# Fitting a minibinder to the toxin RelE

How can a small protein cover a surface that mixes greasy side chains, which favor burial, with charged ones, which need water or a polar partner? The addiction module toxin RelE from Candidatus Saccharibacteria poses this problem to a two-helix binder of 69 residues. Every structure and outcome here is computed, not measured.

Target: MSTGGRYLVQFDPYTKNHFIKSITKRYSSRQWQATRKSLEFVLEHIDQHILTDKARTIHASDVGRIVKLYFKIAGTKDSARGSGNRAIVFLDDTLHIARVLLVYSKKEICQPNETVKWQKVINEQFPEIMKKFPGR

Starting binder: NDDEDATPEQKAEARKLYILSDLYDFLADQKLKFIAFLEGQGMPPEEAERLASEGIDAILELIDELAAQ

Folding the sequences together gives this model.
Amino acid sequence: MSTGGRYLVQFDPYTKNHFIKSITKRYSSRQWQATRKSLEFVLEHIDQHILTDKARTIHASDVGRIVKLYFKIAGTKDSARGSGNRAIVFLDDTLHIARVLLVYSKKEICQPNETVKWQKVINEQFPEIMKKFPGR
Amino acid sequence: NDDEDATPEQKAEARKLYILSDLYDFLADQKLKFIAFLEGQGMPPEEAERLASEGIDAILELIDELAAQ
Repeated sequence: MSTGGRYLVQFDPYTKNHFIKSITKRYSSRQWQATRKSLEFVLEHIDQHILTDKARTIHASDVGRIVKLYFKIAGTKDSARGSGNRAIVFLDDTLHIARVLLVYSKKEICQPNETVKWQKVINEQFPEIMKKFPGR
Repeated sequence: NDDEDATPEQKAEARKLYILSDLYDFLADQKLKFIAFLEGQGMPPEEAERLASEGIDAILELIDELAAQ
């Protein structure tokens, strides 16, 4: 187990083009950049934050993890959980890379089955990652 | 449960990082408020952001250093 090891955070081009673009239309670029720094701090120290209510492991294998983070947009009054904002992240535990795959809000999904919706997107857009978790 | 097998040392480190990430979120909010205040006083946006960054981002860098210890 890598205690104190830092992860390098990367935002996937798909996430930039489909989710972050939507966020910066609704919130200022300053709000997103501050939010991004906060997300990056959590992810850089993910081995510690996964032991708290800031993050939850969804899938695990011998090479990596899929985790869900709760976050707020900087400058809003919402709490991380109350906002409905979520990030889905692939942790490459061999390379210590945290690759952000999705950034979304439950409030925008408008469906009781949020999990089904983001899993469908992940399976379609990142099949090479999802091969690493055959039991899911 | 992710914390079931954690040692006391791992739990203490997680608590430290939890507090530091909450401070990070708080300071992000204060930076935005400070920029808005400075712009409201007539400061050009680029200068307002520069001045707010000198104070708040320096504190964020210290948080990054504390997190690495």

Mutations are always in the binder. Each mutant is built from and compared with the working design, the best so far, which changes only where stated.

## Mutant 1

Problem: In helix 1, Gln10 touches target Thr3 and Asp22 pairs with target Lys54. Do Q10Y and D22Y improve binding?

Solution: No, predicted binding declines sharply. Tyr10 reaches target Leu51 and the Asp47 backbone, but Tyr22 finds no steady partner. Losing the salt bridge may contribute.

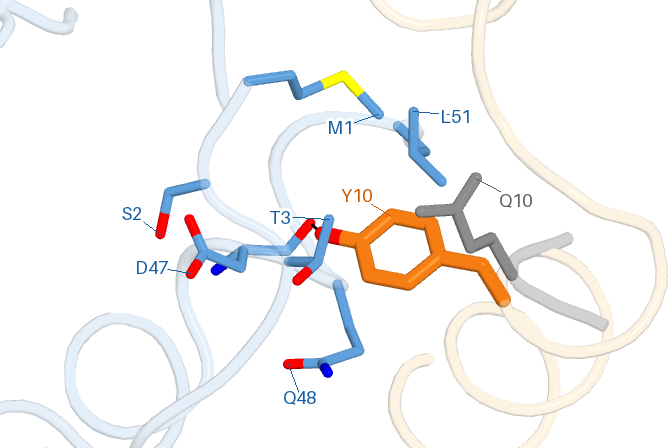
Q10Y near target Thr3, Asp47 and Leu51, with the old side chain gray, the new orange and target residues blue. The close-ups each come from a single predicted structure, whose polar contacts are dashed; the text counts only contacts that most of the models share.

## Mutant 2

Problem: Asp2, in the opening loop, touches target Ile50; Leu20, in helix 1, meets target Phe41. Is D2Q with L20K worth pursuing?

Solution: No, it is predicted to bind far worse, with no reliable placement. A charge beside the aromatic ring is a plausible cause.

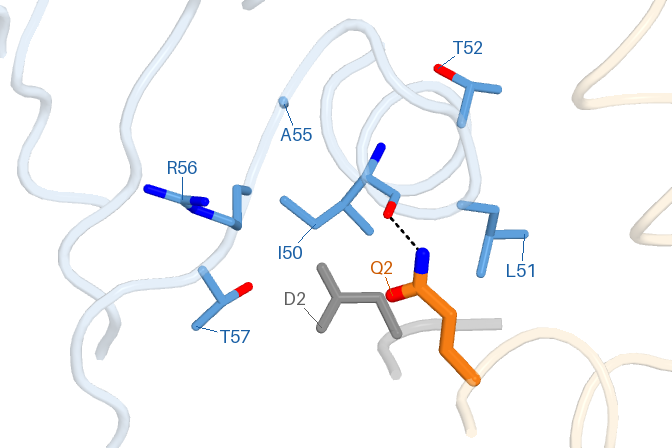
D2Q near target Ile50 and Thr57.

## Mutant 3

Problem: Asp2 touches target Ile50. In helix 1, Glu13 touches target Gln48, while Ser21 meets target Phe41 and hydrogen-bonds to His49 and Lys54. Do D2R, E13L and S21I affect binding?

Solution: They seem to: predicted binding weakens greatly, and the pose is uncertain. Isoleucine's bulk and missing hydroxyl may be responsible.

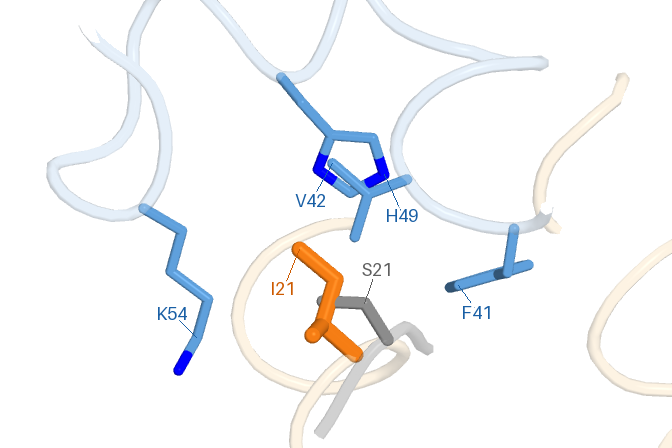
S21I near target Phe41, His49 and Lys54.

## Mutant 4

Problem: Tyr18, in helix 1, touches target Thr52 and Lys54 and hydrogen-bonds to Asp53. Ile63, in helix 2, meets target Phe41. Should we worry about Y18K with I63V?

Solution: No, they should enhance predicted binding. Lys18 forms a salt bridge with target Asp53, binder Asp25 gains one with target Lys54, and Val63 still meets the ring. Charge pairing may explain the gain, though neither mutation is tested alone. Both enter the working design.

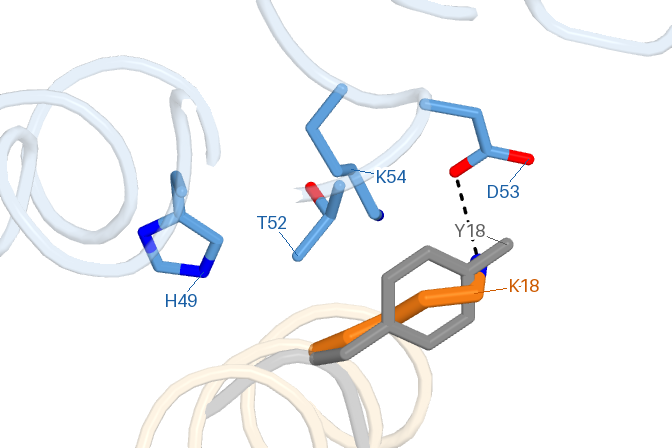
Y18K near target Thr52, Asp53 and Lys54.

## Mutant 5

Problem: Leu17, in helix 1, nestles among target Phe41, His45, Gln48 and His49. Asp64, in helix 2, lies near target Glu44. Would L17I with D64N be a step backward?

Solution: Yes, modelled binding worsens. Asn64 removes a like-charge pairing and touches target Phe41, but Ile17 loses that ring and the backbone hydrogen bond to target His49. Branching near the backbone may fit poorly here.

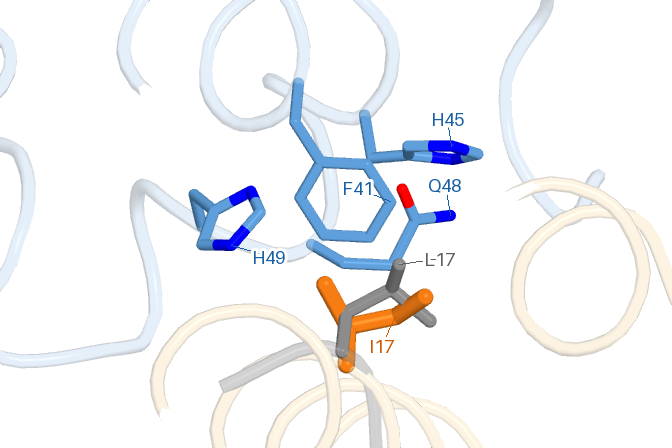
L17I near target Phe41, His45, Gln48 and His49.

## Mutant 6

Problem: Loop residue Asp3 now has no steady partner. Does D3W, combined with the same L17I and D64N, improve binding?

Solution: No, predicted binding is on a par with the working design. Trp3 rests on target Leu51. As the only difference from mutant 5, it appears to offset that loss, probably by covering greasy surface.

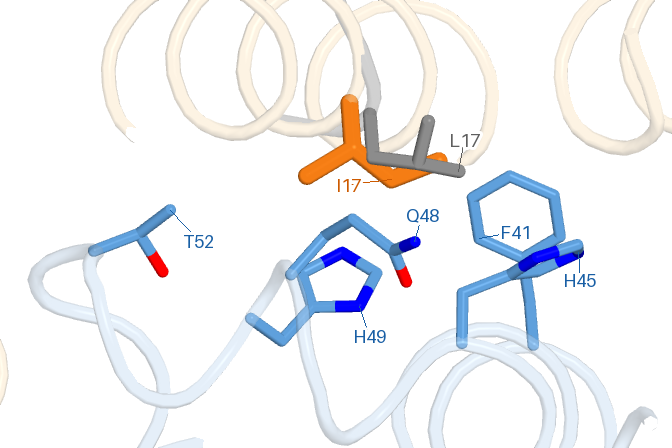
L17I near target Phe41, His45, His49 and Thr52.

## Mutant 7

Problem: Ala28, in helix 1, grazes target Ala34, Ser38 and Ala74; Leu60, in helix 2, grazes target Lys37. Is A28L with L60I worth pursuing?

Solution: Not for predicted binding, which is about unchanged. Leu28 settles against target Ala34 and Ser38, while Ile60 lacks a steady contact. Extra packing need not pay.

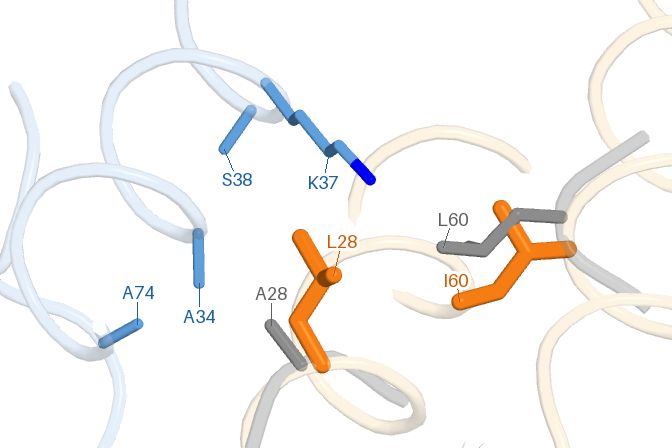
A28L and L60I near target Ala34, Lys37 and Ser38.

## Mutant 8

Problem: Leu17 occupies its niche by target His49, Lys18 pairs with target Asp53, and Ile59, in helix 2, has no steady partner. Do L17I, K18Y and I59K affect binding?

Solution: They seem to: computed binding weakens. Ile17 again misses target Phe41, Tyr18 trades the salt bridge for a hydrogen bond, and Lys59 finds no partner. Binder Asp25 also loses its bridge, so several losses may add up.

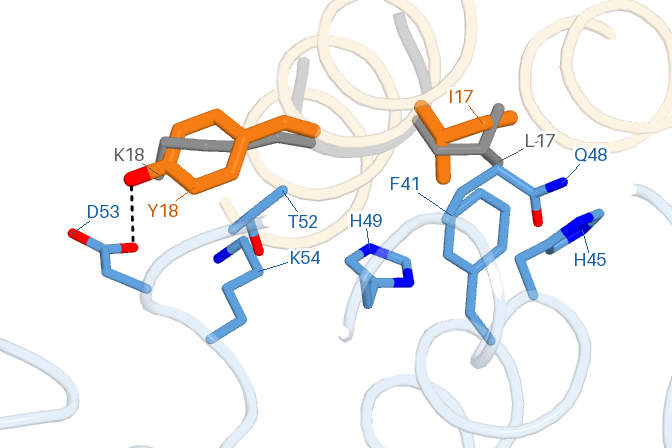
L17I and K18Y near target Phe41, His49 and Asp53.

## Mutant 9

Problem: Tyr24, in helix 1, lies across target Lys37, Ser38 and Phe41; Val63 shares that ring. Might Y24K with V63I wreck binding?

Solution: No, they seem to leave predicted binding alone. Lys24 keeps only target Phe41, and Ile63 has no steady contact. The contacts do not explain this tolerance.

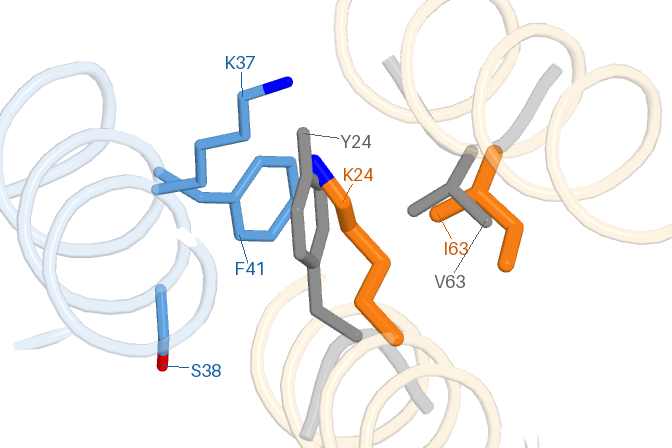
Y24K and V63I near target Lys37, Ser38 and Phe41.

## Mutant 10

Problem: Ser21 hydrogen-bonds to target His49 and Lys54. Further along helix 1, Asp29 pairs with target Lys72 and bonds to the Gly75 backbone. Would S21N with D29E be a step backward?

Solution: Yes, predicted binding worsens greatly. Asn21 bonds to target Ser38 and Lys54, Glu29 loses the salt bridge, and binder Leu17 loses target His49. The larger side chains may upset a close fit.

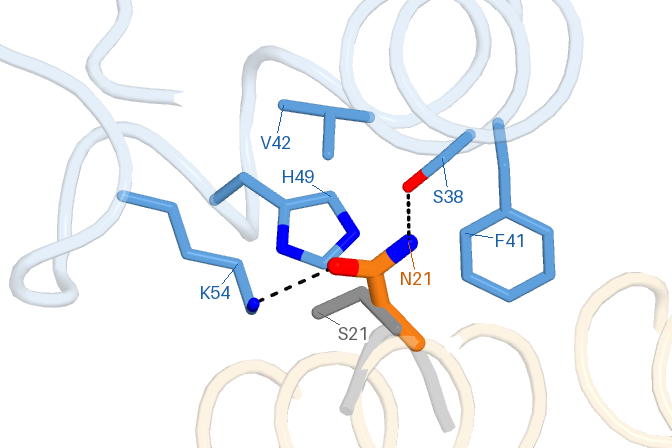
S21N near target Ser38, His49 and Lys54.

## Mutant 11

Problem: Loop residue Glu4 has no steady partner, Ala14 in helix 1 lies by target Leu51, and Leu17 meets target Phe41 and His49. Do E4D, A14P and L17N improve binding?

Solution: No, predicted binding declines steeply, without a dependable pose. Proline may distort the helix, and asparagine offers little nonpolar surface.

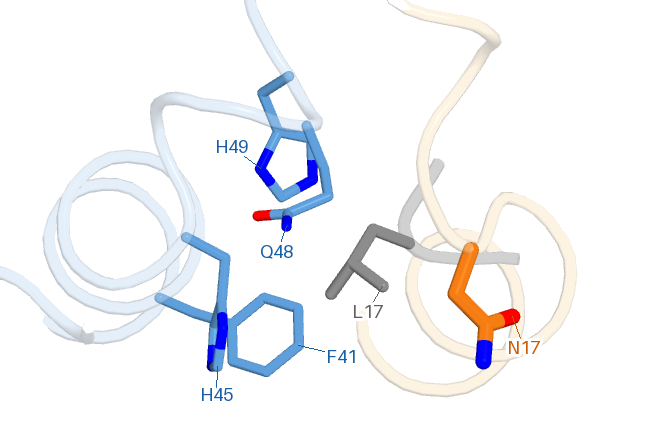
L17N, overlaid on the working design's pose, near target Phe41 and His49.

## Mutant 12

Problem: Gln10 grazes target Leu51; Glu49, in helix 2, pairs with target Arg30. Is Q10L with E49M worth pursuing?

Solution: No, it is expected to bind worse. Both new side chains only brush those partners, and binder Ile35 loses target Arg30. The missing salt bridge is the likelier cause.

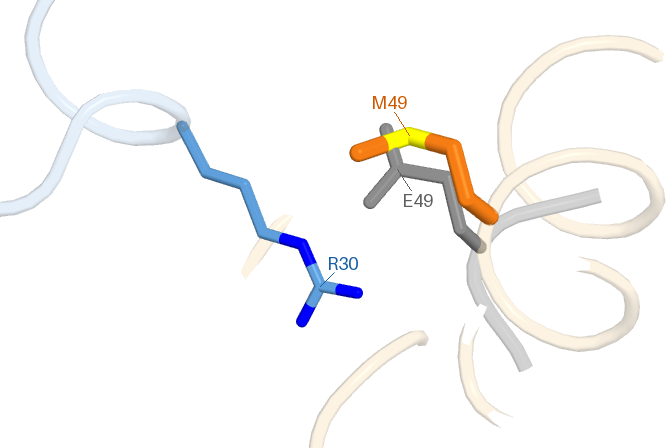
E49M near target Arg30.

## Mutant 13

Problem: Asp3 lacks a steady partner, Glu13 touches target Gln48, and Leu60 grazes target Lys37. Do D3W, E13Q and L60R affect binding?

Solution: They seem to: predicted binding improves. Trp3 covers target Leu51, Arg60 lies against Lys37, and Gln13 only brushes Gln48. Mutant 6 suggests that tryptophan contributes, though the others may too. All three join the working design.

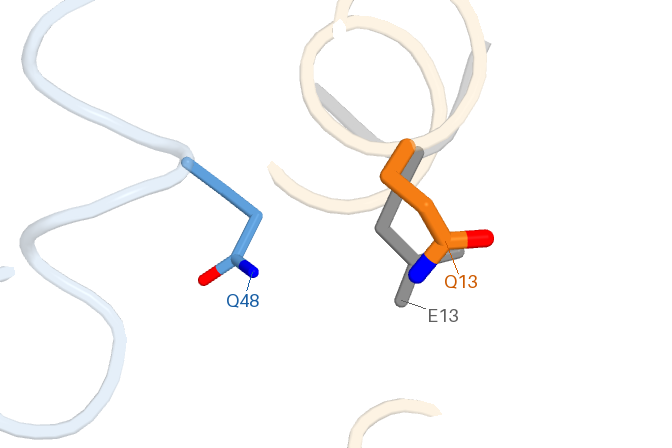
E13Q near target Gln48.

## Mutant 14

Problem: Leu17 meets target Phe41, His45, Gln48 and His49; Ala28 now touches target Ala34. Should L17V with A28W worry us?

Solution: Yes, binding is predicted to worsen greatly. Val17 keeps only target Gln48 and His49. Trp28 reaches target Lys37, which binder Arg60 loses. Valine may be too short, tryptophan too bulky, or both.

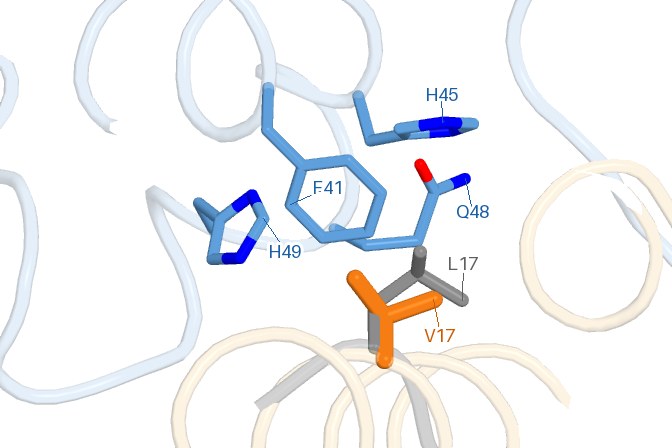
L17V near target Phe41, His45, Gln48 and His49.

## Mutant 15

Problem: Ala14 touches target Leu51; Ser21 meets target Phe41 and bonds to His49. Would A14N with S21E be a step backward?

Solution: Yes, a large one in the prediction, with no trustworthy pose. Both mutations enlarge small interface residues, so crowding is plausible.

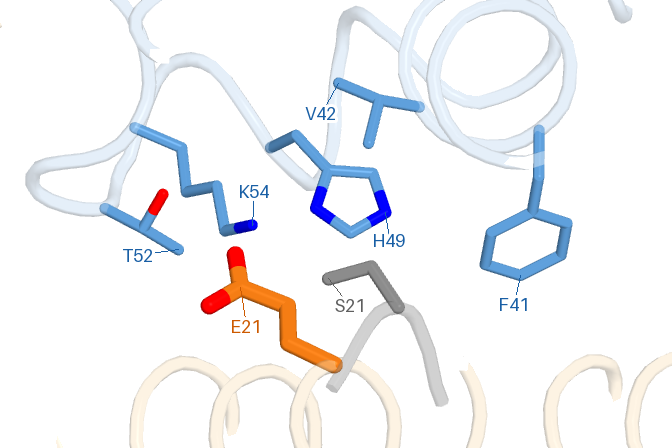
S21E near target Phe41, His49 and Lys54.

## Mutant 16

Problem: Asp2 now hydrogen-bonds to target Thr57, while Leu17 and Leu20 share target Phe41. Do D2L, L17I and L20V improve binding?

Solution: No, modelled binding declines. Leu2 exchanges the hydrogen bond for contact with target Ile50. Ile17 and Val20 both reach the ring, but the backbone bond to target His49 disappears, perhaps reflecting a poorer fit.

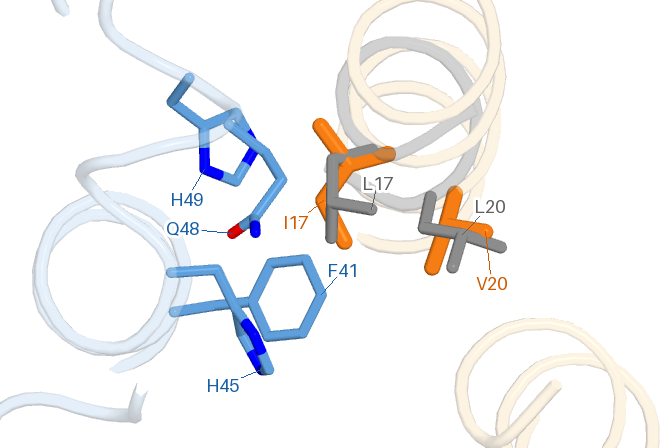
L17I and L20V near target Phe41 and His49.

## Mutant 17

Problem: Gln10 grazes target Leu51, Leu20 meets target Phe41, and Ala68, in helix 2, has no steady partner. Is Q10N with L20K and A68R worth pursuing?

Solution: No, it is predicted to bind far worse. Asn10 and Arg68 add no steady contact. Lys20 still touches the ring, but binder Leu17 loses target His49. As in mutant 2, the charge at position 20 is suspect.

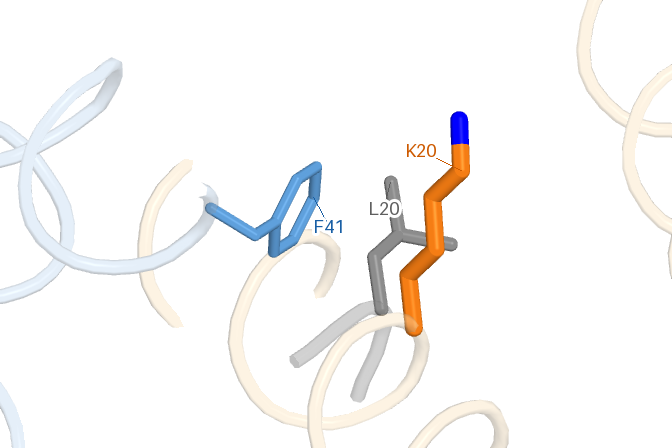
L20K near target Phe41.

## What this target wants

The best design is mutant 13, which carries D3W, E13Q, Y18K, L60R and I63V and is predicted to bind far better than the start.

Final binder: NDWEDATPEQKAQARKLKILSDLYDFLADQKLKFIAFLEGQGMPPEEAERLASEGIDAIRELVDELAAQ

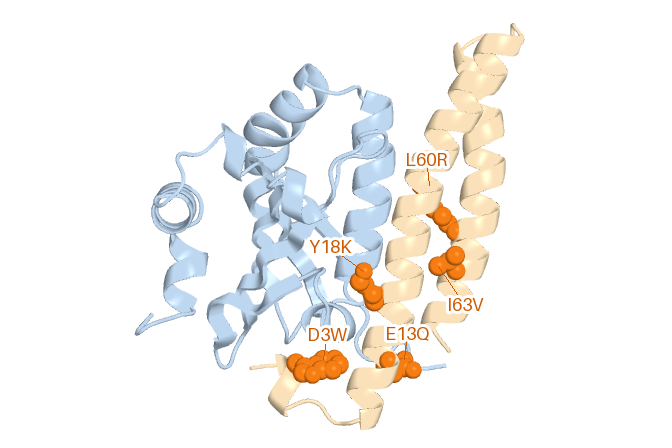
The final complex, with the target pale blue, the binder pale orange and the changed side chains as orange spheres.

The predictions favor a close fit around target Phe41 and His49: leucine at binder positions 17 and 20, and a small serine at 21. Around target Leu51, they favor tryptophan at 3 and alanine at 14.

Charge pairs surround this core. Binder Lys18 meets target Asp53, while the binder's acidic residues meet target Lys54 (positions 22 and 25), Lys72 (29) and Arg30 (39 and 49). Binder positions 24 and 63 appear more forgiving.

The predictions argue against shortening Leu17 or branching it near the backbone, placing lysine at 20, enlarging 14 or 21, and giving up salt bridges. Because the mutations come in groups, these individual preferences remain inferences.